The site on PotA, the ATP-binding protein of a spermidine/putrescine importer from Bacillota, posed a mixed chemical problem: a binder had to cover exposed aromatic side chains while accommodating the charged and polar groups around them.

Target sequence: MTYITEPKNAFVAKFIGESNIVNGIMLEDFVVEFAGGTFKCVDRGFNKMEEVDVVIRPEDLEIAPLEESLLKGTVTSVTFKGVHYEMMVKDGNIDWMVHSTIMKPIGTEIGMNVLPDNIHIMKKVIKK

Starting 64-residue minibinder: NNSPPEPGESPAERRRRIIRDLEEIIDILYRRYKELRAAGRYDEALEIMNEGLEKGQELAEVEQ

Backbone model:
Amino acid sequence: MTYITEPKNAFVAKFIGESNIVNGIMLEDFVVEFAGGTFKCVDRGFNKMEEVDVVIRPEDLEIAPLEESLLKGTVTSVTFKGVHYEMMVKDGNIDWMVHSTIMKPIGTEIGMNVLPDNIHIMKKVIKK
Amino acid sequence: NNSPPEPGESPAERRRRIIRDLEEIIDILYRRYKELRAAGRYDEALEIMNEGLEKGQELAEVEQ
């Protein structure tokens, strides 16, 4: 899910373009929950159970076999972009954008992984 | 904001200057964030992220 229509914090806008942004919860230092899974990350100092935005670039999602992955979804589109493929991968209400040099056919269920230092944690912009 | 008016500057000109200055600061913070992440300096990177978010909010308030 991406931010597309709200008045935007200009710093947040640096991340919005071609990034995956999903809701997450900081369970404890270095541990974030999002997309139905629990992930190591590299950030600390949030409150326990603090809601955050989790930001992952499309090229940082690595396609992997389902049994070796914490993220999953079904490929719903594949677009060749010259030097890579852009795939949309649906998991319930989440549409993942993946940039990869390999493709999987539409309808294929795939796994995805992300390294801890490629998970960016952003405090929620508080509405006033 | 905390930037005083410059001689001969209209309120509209002051507003545009403040916006430009904040946009520049935001660009600098974003670049610094990326540098710190690449260097593995994650605590410092998070501090820069939070500063960036604050500057973004400040800019949004000026633009209202």
């Amino acid at each position: 899910m991406t931010y597309i229509t709200e008045p935007k914090n200009a710093f947040v806008a640096k991340f919005i373009g071609e990034s995956n942004i999903v809701n997450g919860i900081m369970l404890e230092d270095f541990v974030v929950e999002f997309a139905g899974g629990t992930f190591k990350c590299v950030d600390r100092g949030f409150n326990k159970m603090e809601e955050v935005d989790v930001v992952i670039r499309p090229e940082d999602l690595e396609i992997a076999p389902l049994e070796e992955s914490l993220l999953k979804g079904t490929v719903t589109s594949v677009t060749f972009k010259g030097v890579h493929y852009e795939m949309m991968v649906k998991d319930g209400n989440i549409d993942w954008m993946v940039h990869s040099t390999i493709m999987k056919p539409i309808g294929t269920e795939i796994g995805m992984n992300v390294l801890p230092d490629n998970i960016h944690i952003m405090k929620k912009v508080i509405k006033k | 904001n905390n930037s005083p008016p410059e001689p001969g500057e209209s309120p509209a000109e002051r507003r545009r200057r403040i916006i430009r200055d904040l946009e520049e600061i935001i660009d600098i913070l974003y670049r610094r964030y990326k540098e710190l992440r690449a260097a593995g300096r994650y605590d410092e990177a998070l501090e820069i992220m939070n500063e960036g978010l604050e500057k973004g909010q400040e800019l949004a308030e000026v633009e209202q």

Two binder helices lay across target Phe11, Phe15 and Met122, with salt bridges to target Lys14, Asp43 and Arg44. All structures and binding effects here were model predictions, and experiments might show otherwise.

## Candidate 1

Tyr30Asp and Met49Ala shortened two binder residues that touched target Phe11 and Phe15, along with Lys14 and Met122, respectively. Given both, the binder was predicted to bind much as before. Asp30 kept only Lys14 and Ala49 only Phe11, but new contacts from binder Leu29 and Tyr33 may have compensated. The starting sequence remained the working design.

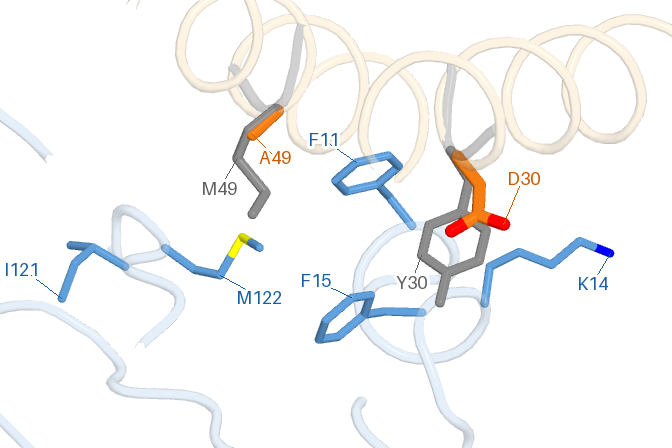
Tyr30Asp and Met49Ala near target Phe11, Lys14, Phe15 and Met122, with old side chains gray, new ones orange and target residues blue. Only one of the repeated predictions is pictured each time, with dashes for its possible hydrogen bonds; the description keeps to bonds found in a majority of the models.

## Candidate 2

Tyr33Lys replaced a ring that rested on target Phe15 and His120 and hydrogen-bonded to the latter, while Leu59Phe enlarged a residue grazing target Ala10. The model suggested that the pair greatly hindered recognition. No reliable pose emerged. Loss of the tyrosine was a plausible cause, though not an isolated one.

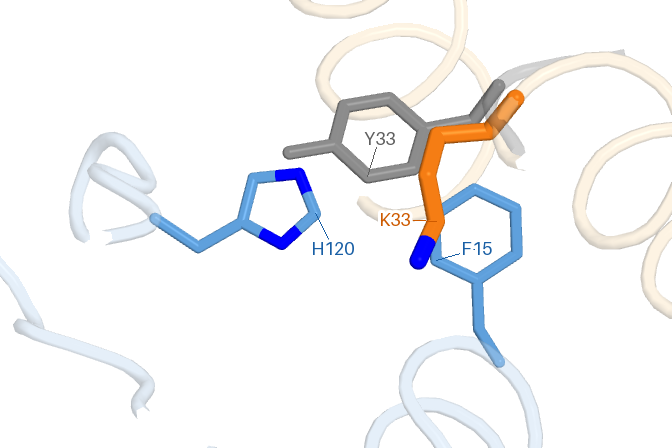
Tyr33Lys beside target Phe15 and His120.

## Candidate 3

Tyr33Ala removed the same ring, and Met49Phe placed one where methionine met target Phe11, Phe15 and Met122. This variant probably bound far worse. It could not be placed with confidence, and the shared loss of Tyr33 hinted that this residue anchored the interface.

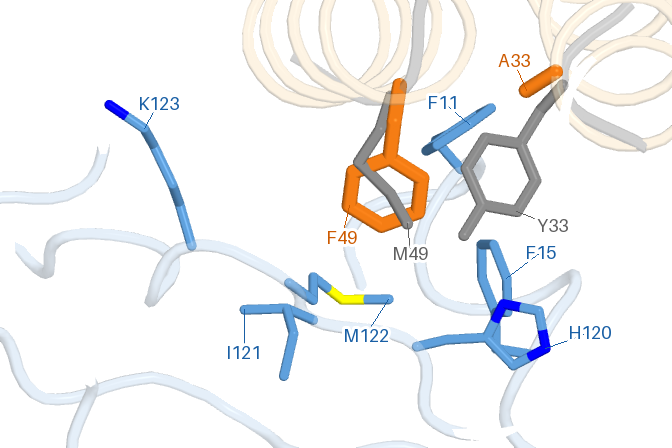
Tyr33Ala and Met49Phe, laid onto the earlier design's pose, near target Phe11, Phe15, His120 and Met122.

## Candidate 4

Arg37Lys altered a residue that formed a salt bridge with target Asp43, touched His120 and hydrogen-bonded to the backbones of Asp117 and Ile119. In the working design, it shifted predicted binding very unfavorably. Lysine kept the Ile119 bond and touched target Val42, but the pose moved, separating binder Ile26 and Asp27 from their earlier partners. A single amine apparently could not replace arginine's branched array of donors.

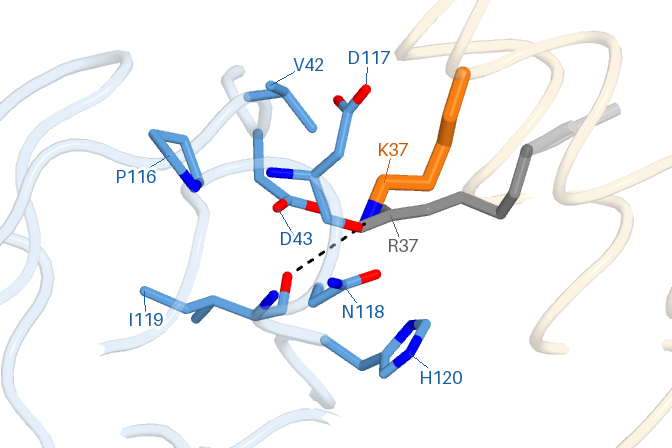
Arg37Lys among target Val42, Asp43, Asp117 and Ile119.

## Candidate 5

Asp27Trp replaced the first-helix acid paired with target Lys14. Weaker binding was computed. Tryptophan lay against the lysine, but this contact seemingly did not repay the lost salt bridge.

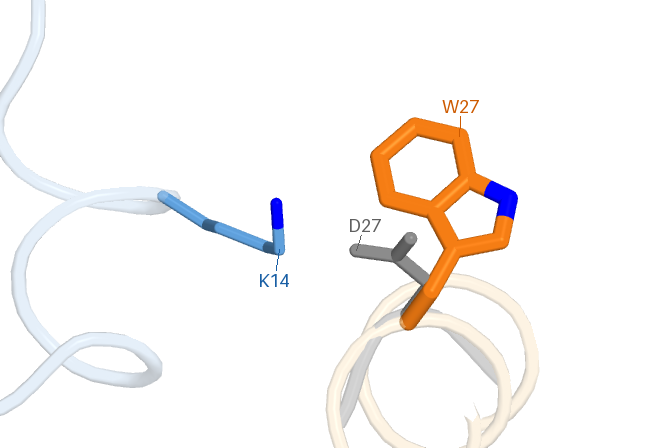
Asp27Trp beside target Lys14.

## Candidate 6

Tyr30Phe removed the hydroxyl from the ring touching target Phe11, Lys14 and Phe15, and Asn50Gln lengthened a residue lying against target Lys123. With both included, the binder was expected to track the working design closely. Phe30 kept the same partners, suggesting a dispensable hydroxyl, while Gln50 only brushed Lys123. Neither was retained.

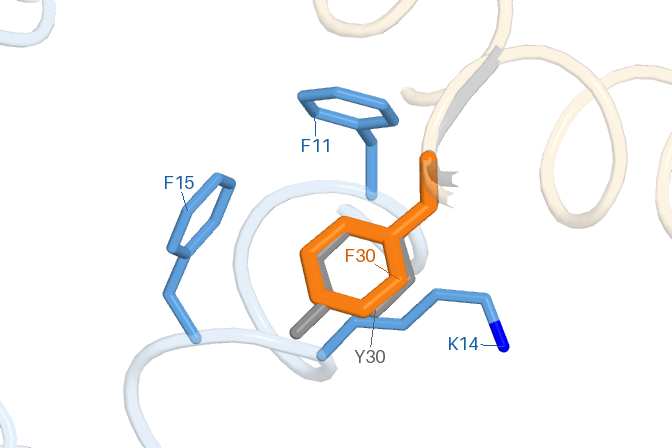
Tyr30Phe against target Phe11, Lys14 and Phe15.

## Candidate 7

Gly56Ile added a branched side chain where the second helix skimmed target Asn9, Ala10 and Phe11. Given this substitution, the binder was likely to bind about as well as before. Ile56 reached target Pro7 and Phe11, while binder Ile26 lost Ala10 and Phe11, so gains and losses may have cancelled. Glycine stayed.

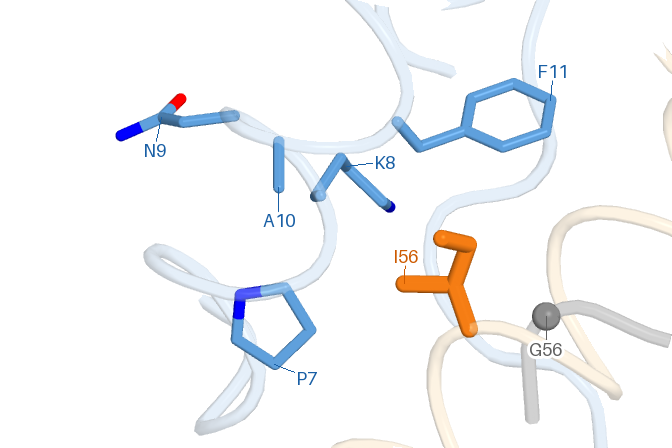
Gly56Ile near target Pro7, Asn9 and Phe11.

## Candidate 8

Gln57Asn shortened a second-helix amide that scarcely reached target Asn9 and Val125. The model suggested that it enhanced recognition. Asn57 hydrogen-bonded to Asn9, perhaps because the shorter side chain positioned its amide better, and binder Met49 gained target Ile121. This became the working design.

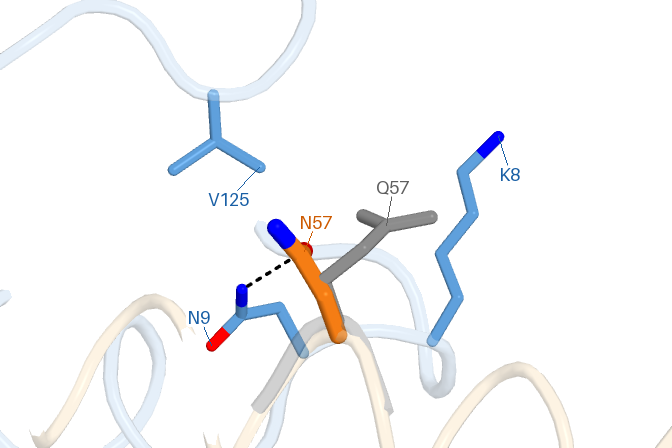
Gln57Asn near target Lys8, Asn9 and Val125.

## Candidate 9

Ile26His changed a residue touching target Ala10, Phe11 and Lys14, and Tyr30Phe changed one now touching Lys14 and Phe15 and bonded to the Lys14 backbone. The variant was predicted to bind far worse. His26 kept only Phe11, and Phe30 lacked the hydrogen bond. Because Phe30 had been tolerated earlier, polar histidine on a largely nonpolar patch was the likelier cause.

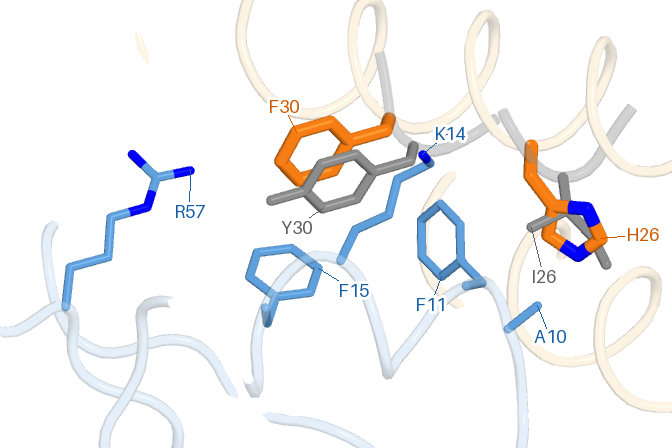
Ile26His and Tyr30Phe near target Ala10, Phe11, Lys14 and Phe15.

## Candidate 10

Ala60Leu enlarged a residue near the binder's C-terminus that lightly touched target Lys8. Placed in the working design, it shifted modelled binding unfavorably. Leucine contacted target Lys8 and Asn9, while binder Met49 lost Ile121. Bulk at the rim may have disturbed central packing.

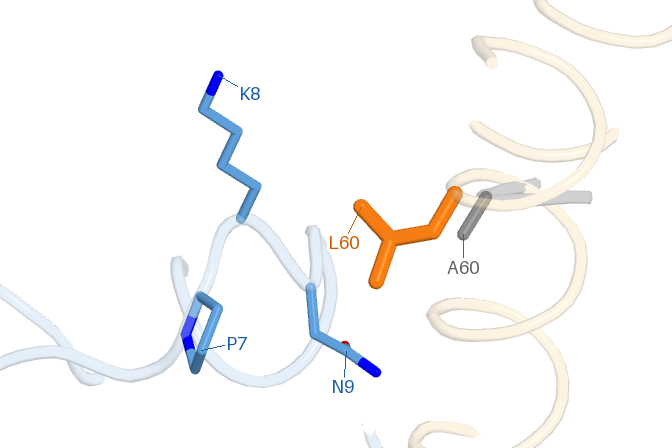
Ala60Leu beside target Pro7, Lys8 and Asn9.

## Candidate 11

Tyr30Phe, beside target Lys14 and Phe15, was combined with Leu53Ile, where leucine touched target Phe11, Met122 and Lys123. Tighter binding was computed, and both entered the working design. Phe30 added Phe11 but gave up the Lys14 backbone bond; Ile53 lost Lys123 but kept a backbone hydrogen bond to target Asn9. A better fit around Phe11 was plausible, although neither substitution could be credited alone.

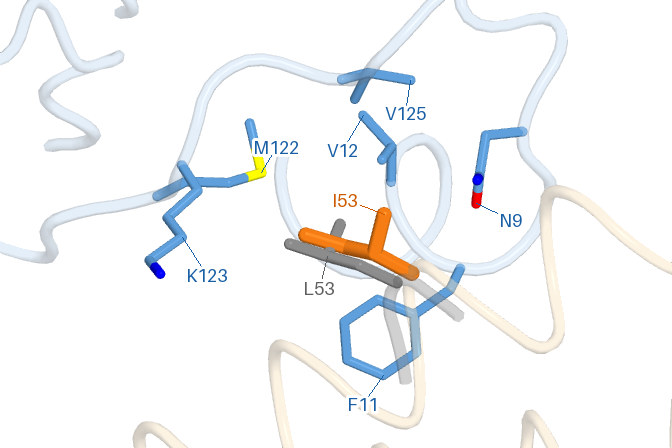
Leu53Ile among target Asn9, Phe11, Met122 and Lys123.

## Candidate 12

Phe30Glu replaced the ring on target Phe11, Lys14 and Phe15, and Arg37Lys again altered the link to target Asp43, Asp117 and Ile119. With both present, the binder was expected to fall far short of the working design. Glu30 formed a salt bridge with Lys14 but left both phenylalanines, and Lys37 kept only the Asp117 backbone bond. Judging from candidate 4, losing arginine may have been sufficient.

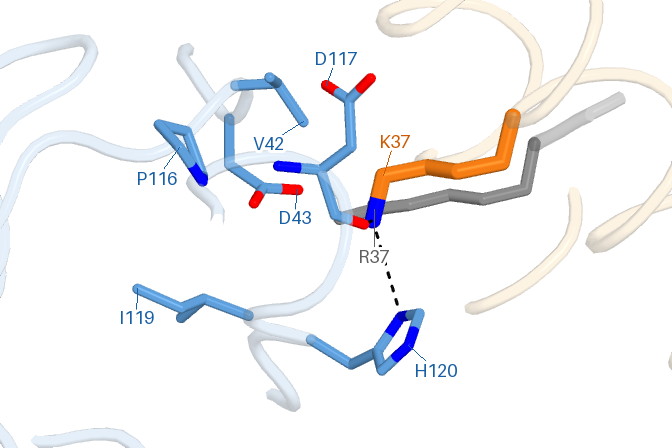
Arg37Lys near target Asp43, Asp117, Ile119 and His120.

## Candidate 13

Binder Asp43Glu lengthened the acid paired with target Arg44, and Ile53Val trimmed a residue on target Phe11 and Met122. Given these, the binder was predicted to bind worse. The salt bridge survived, whereas Val53 lost Met122, pointing tentatively to valine's shorter reach.

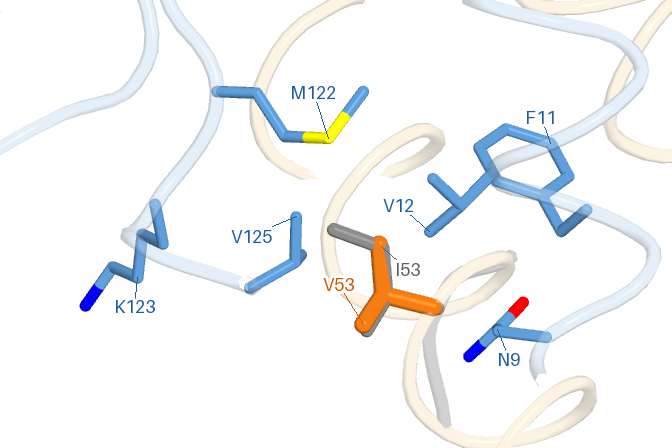
Ile53Val near target Asn9, Phe11 and Met122.

## Candidate 14

Phe30Met exchanged the ring on target Phe11, Lys14 and Phe15 for a flexible chain, and Glu61Gln neutralized an acid paired with target Lys128. The model indicated improved recognition, and both joined the working design. Met30 kept the same partners, Gln61 made no lasting contact, and binder Ile26 lost target Ala10. These contacts did not explain the gain.

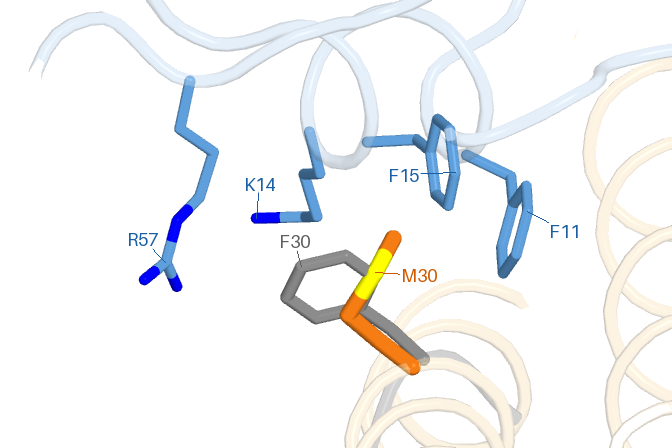
Phe30Met against target Phe11, Lys14 and Phe15.

## Candidate 15

Ile53Val, at target Phe11 and Met122, was paired with Gly56Ala, where glycine skimmed target Asn9 through Phe11. The variant probably bound far worse, according to the model. Val53 kept only Met122, Ala56 met Phe11, and binder residues 53 and 57 lost their hydrogen bonds to Asn9. The second helix may have seated differently.

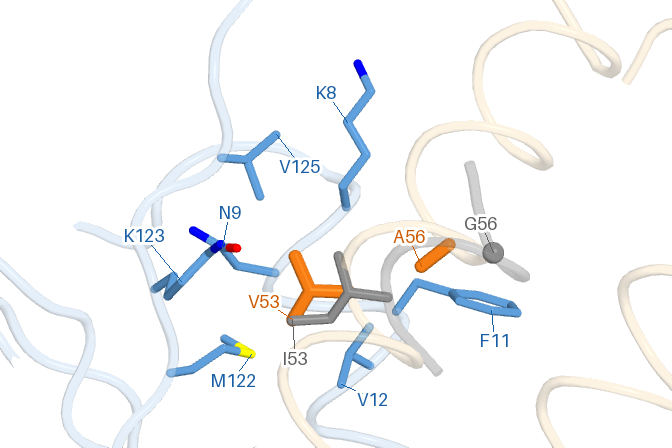
Ile53Val and Gly56Ala near target Asn9, Phe11 and Met122.

## Candidate 16

Leu29Phe enlarged a residue at the fringe of target Phe11, and binder Asp43Thr removed the charge facing target Arg44. Together they left predicted binding about where it was, and neither was kept. Both new side chains only grazed their partners, suggesting that this salt bridge contributed little.

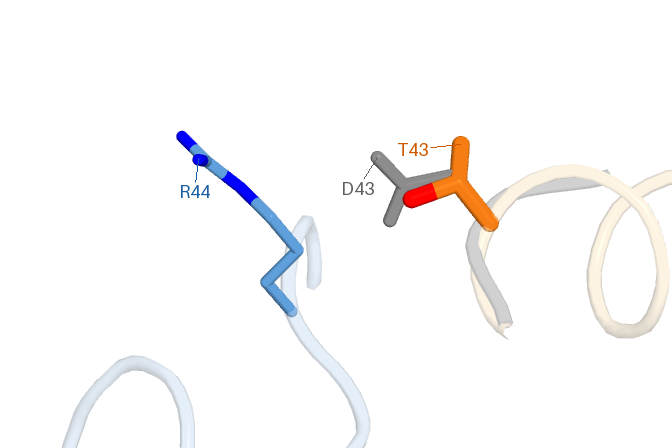
Binder Asp43Thr beside target Arg44.

## Candidate 17

Gly56Ala alone added a methyl group next to target Asn9, Ala10 and Phe11. Much weaker binding was computed. Ala56 touched Phe11, while binder Ile26 and Met30 lost it, perhaps loosening the first helix. Simple crowding was an incomplete explanation, since the larger isoleucine had been tolerated in the starting design.

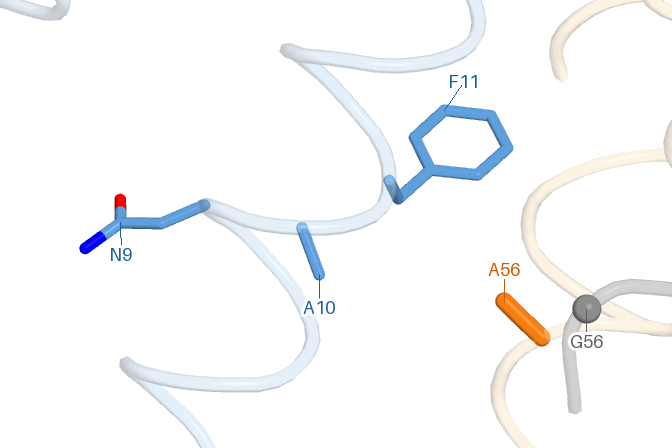
Gly56Ala beside target Asn9, Ala10 and Phe11.

## Candidate 18

Ile26Glu put a charge where isoleucine touched target Phe11 and Lys14, and Met49Ile shortened a residue spanning target Phe11, Phe15, Ile121 and Met122. With both included, the binder was expected to underperform the working design greatly. Glu26 kept only Phe11, Ile49 kept only Phe15, and binder Ile53 lost Phe11. Reduced nonpolar coverage, from either substitution or both, was the likely cause.

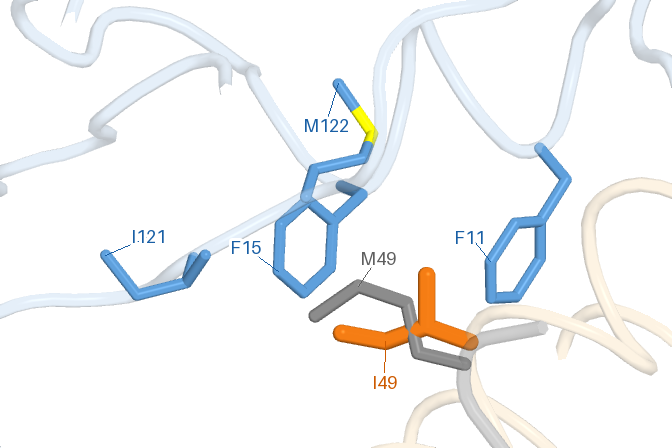
Met49Ile among target Phe11, Phe15, Ile121 and Met122.

## Resulting design and site preferences

The best design carried Tyr30Met, Leu53Ile, Gln57Asn and Glu61Gln. It had a confidently modelled interface and was predicted to bind far better than the start.

Final sequence: NNSPPEPGESPAERRRRIIRDLEEIIDILMRRYKELRAAGRYDEALEIMNEGIEKGNELAQVEQ

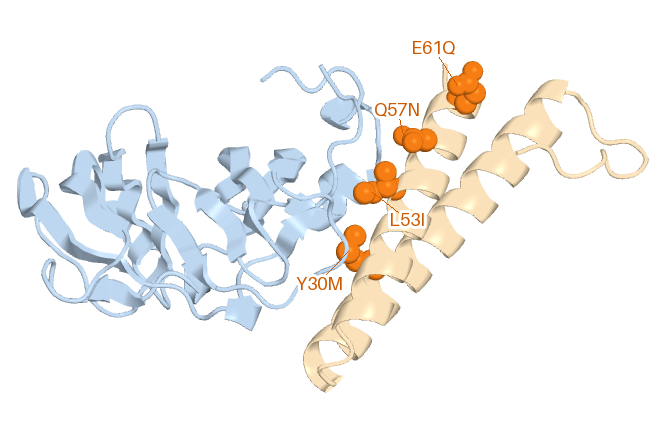
The final complex, with the target pale blue, the binder pale orange and side chains differing from the start as orange spheres.

The predictions favored nonpolar coverage of target Phe11, Phe15 and Met122 by binder Ile26, Met30, Met49 and Ile53, with position 30 accepting several side chains. Around this core, they favored binder Tyr33 against target His120, Arg37 bridging target Asp43 and the Asp117 and Ile119 backbones, Asp27 facing target Lys14, and the short amide of Asn57 bonded to target Asn9. Salt bridges from binder positions 43 and 61 appeared dispensable.

The binder substitutions to avoid, by prediction, were lysine at 37, tryptophan at 27, leucine at 60 and alanine in place of Gly56. Polar residues at 26, loss of Tyr33, valine at 53 and isoleucine or phenylalanine at 49 were also disfavored, although seen only in combinations. Overall, the model favored keeping both helices seated around target Phe11 over adding bulk at the rim.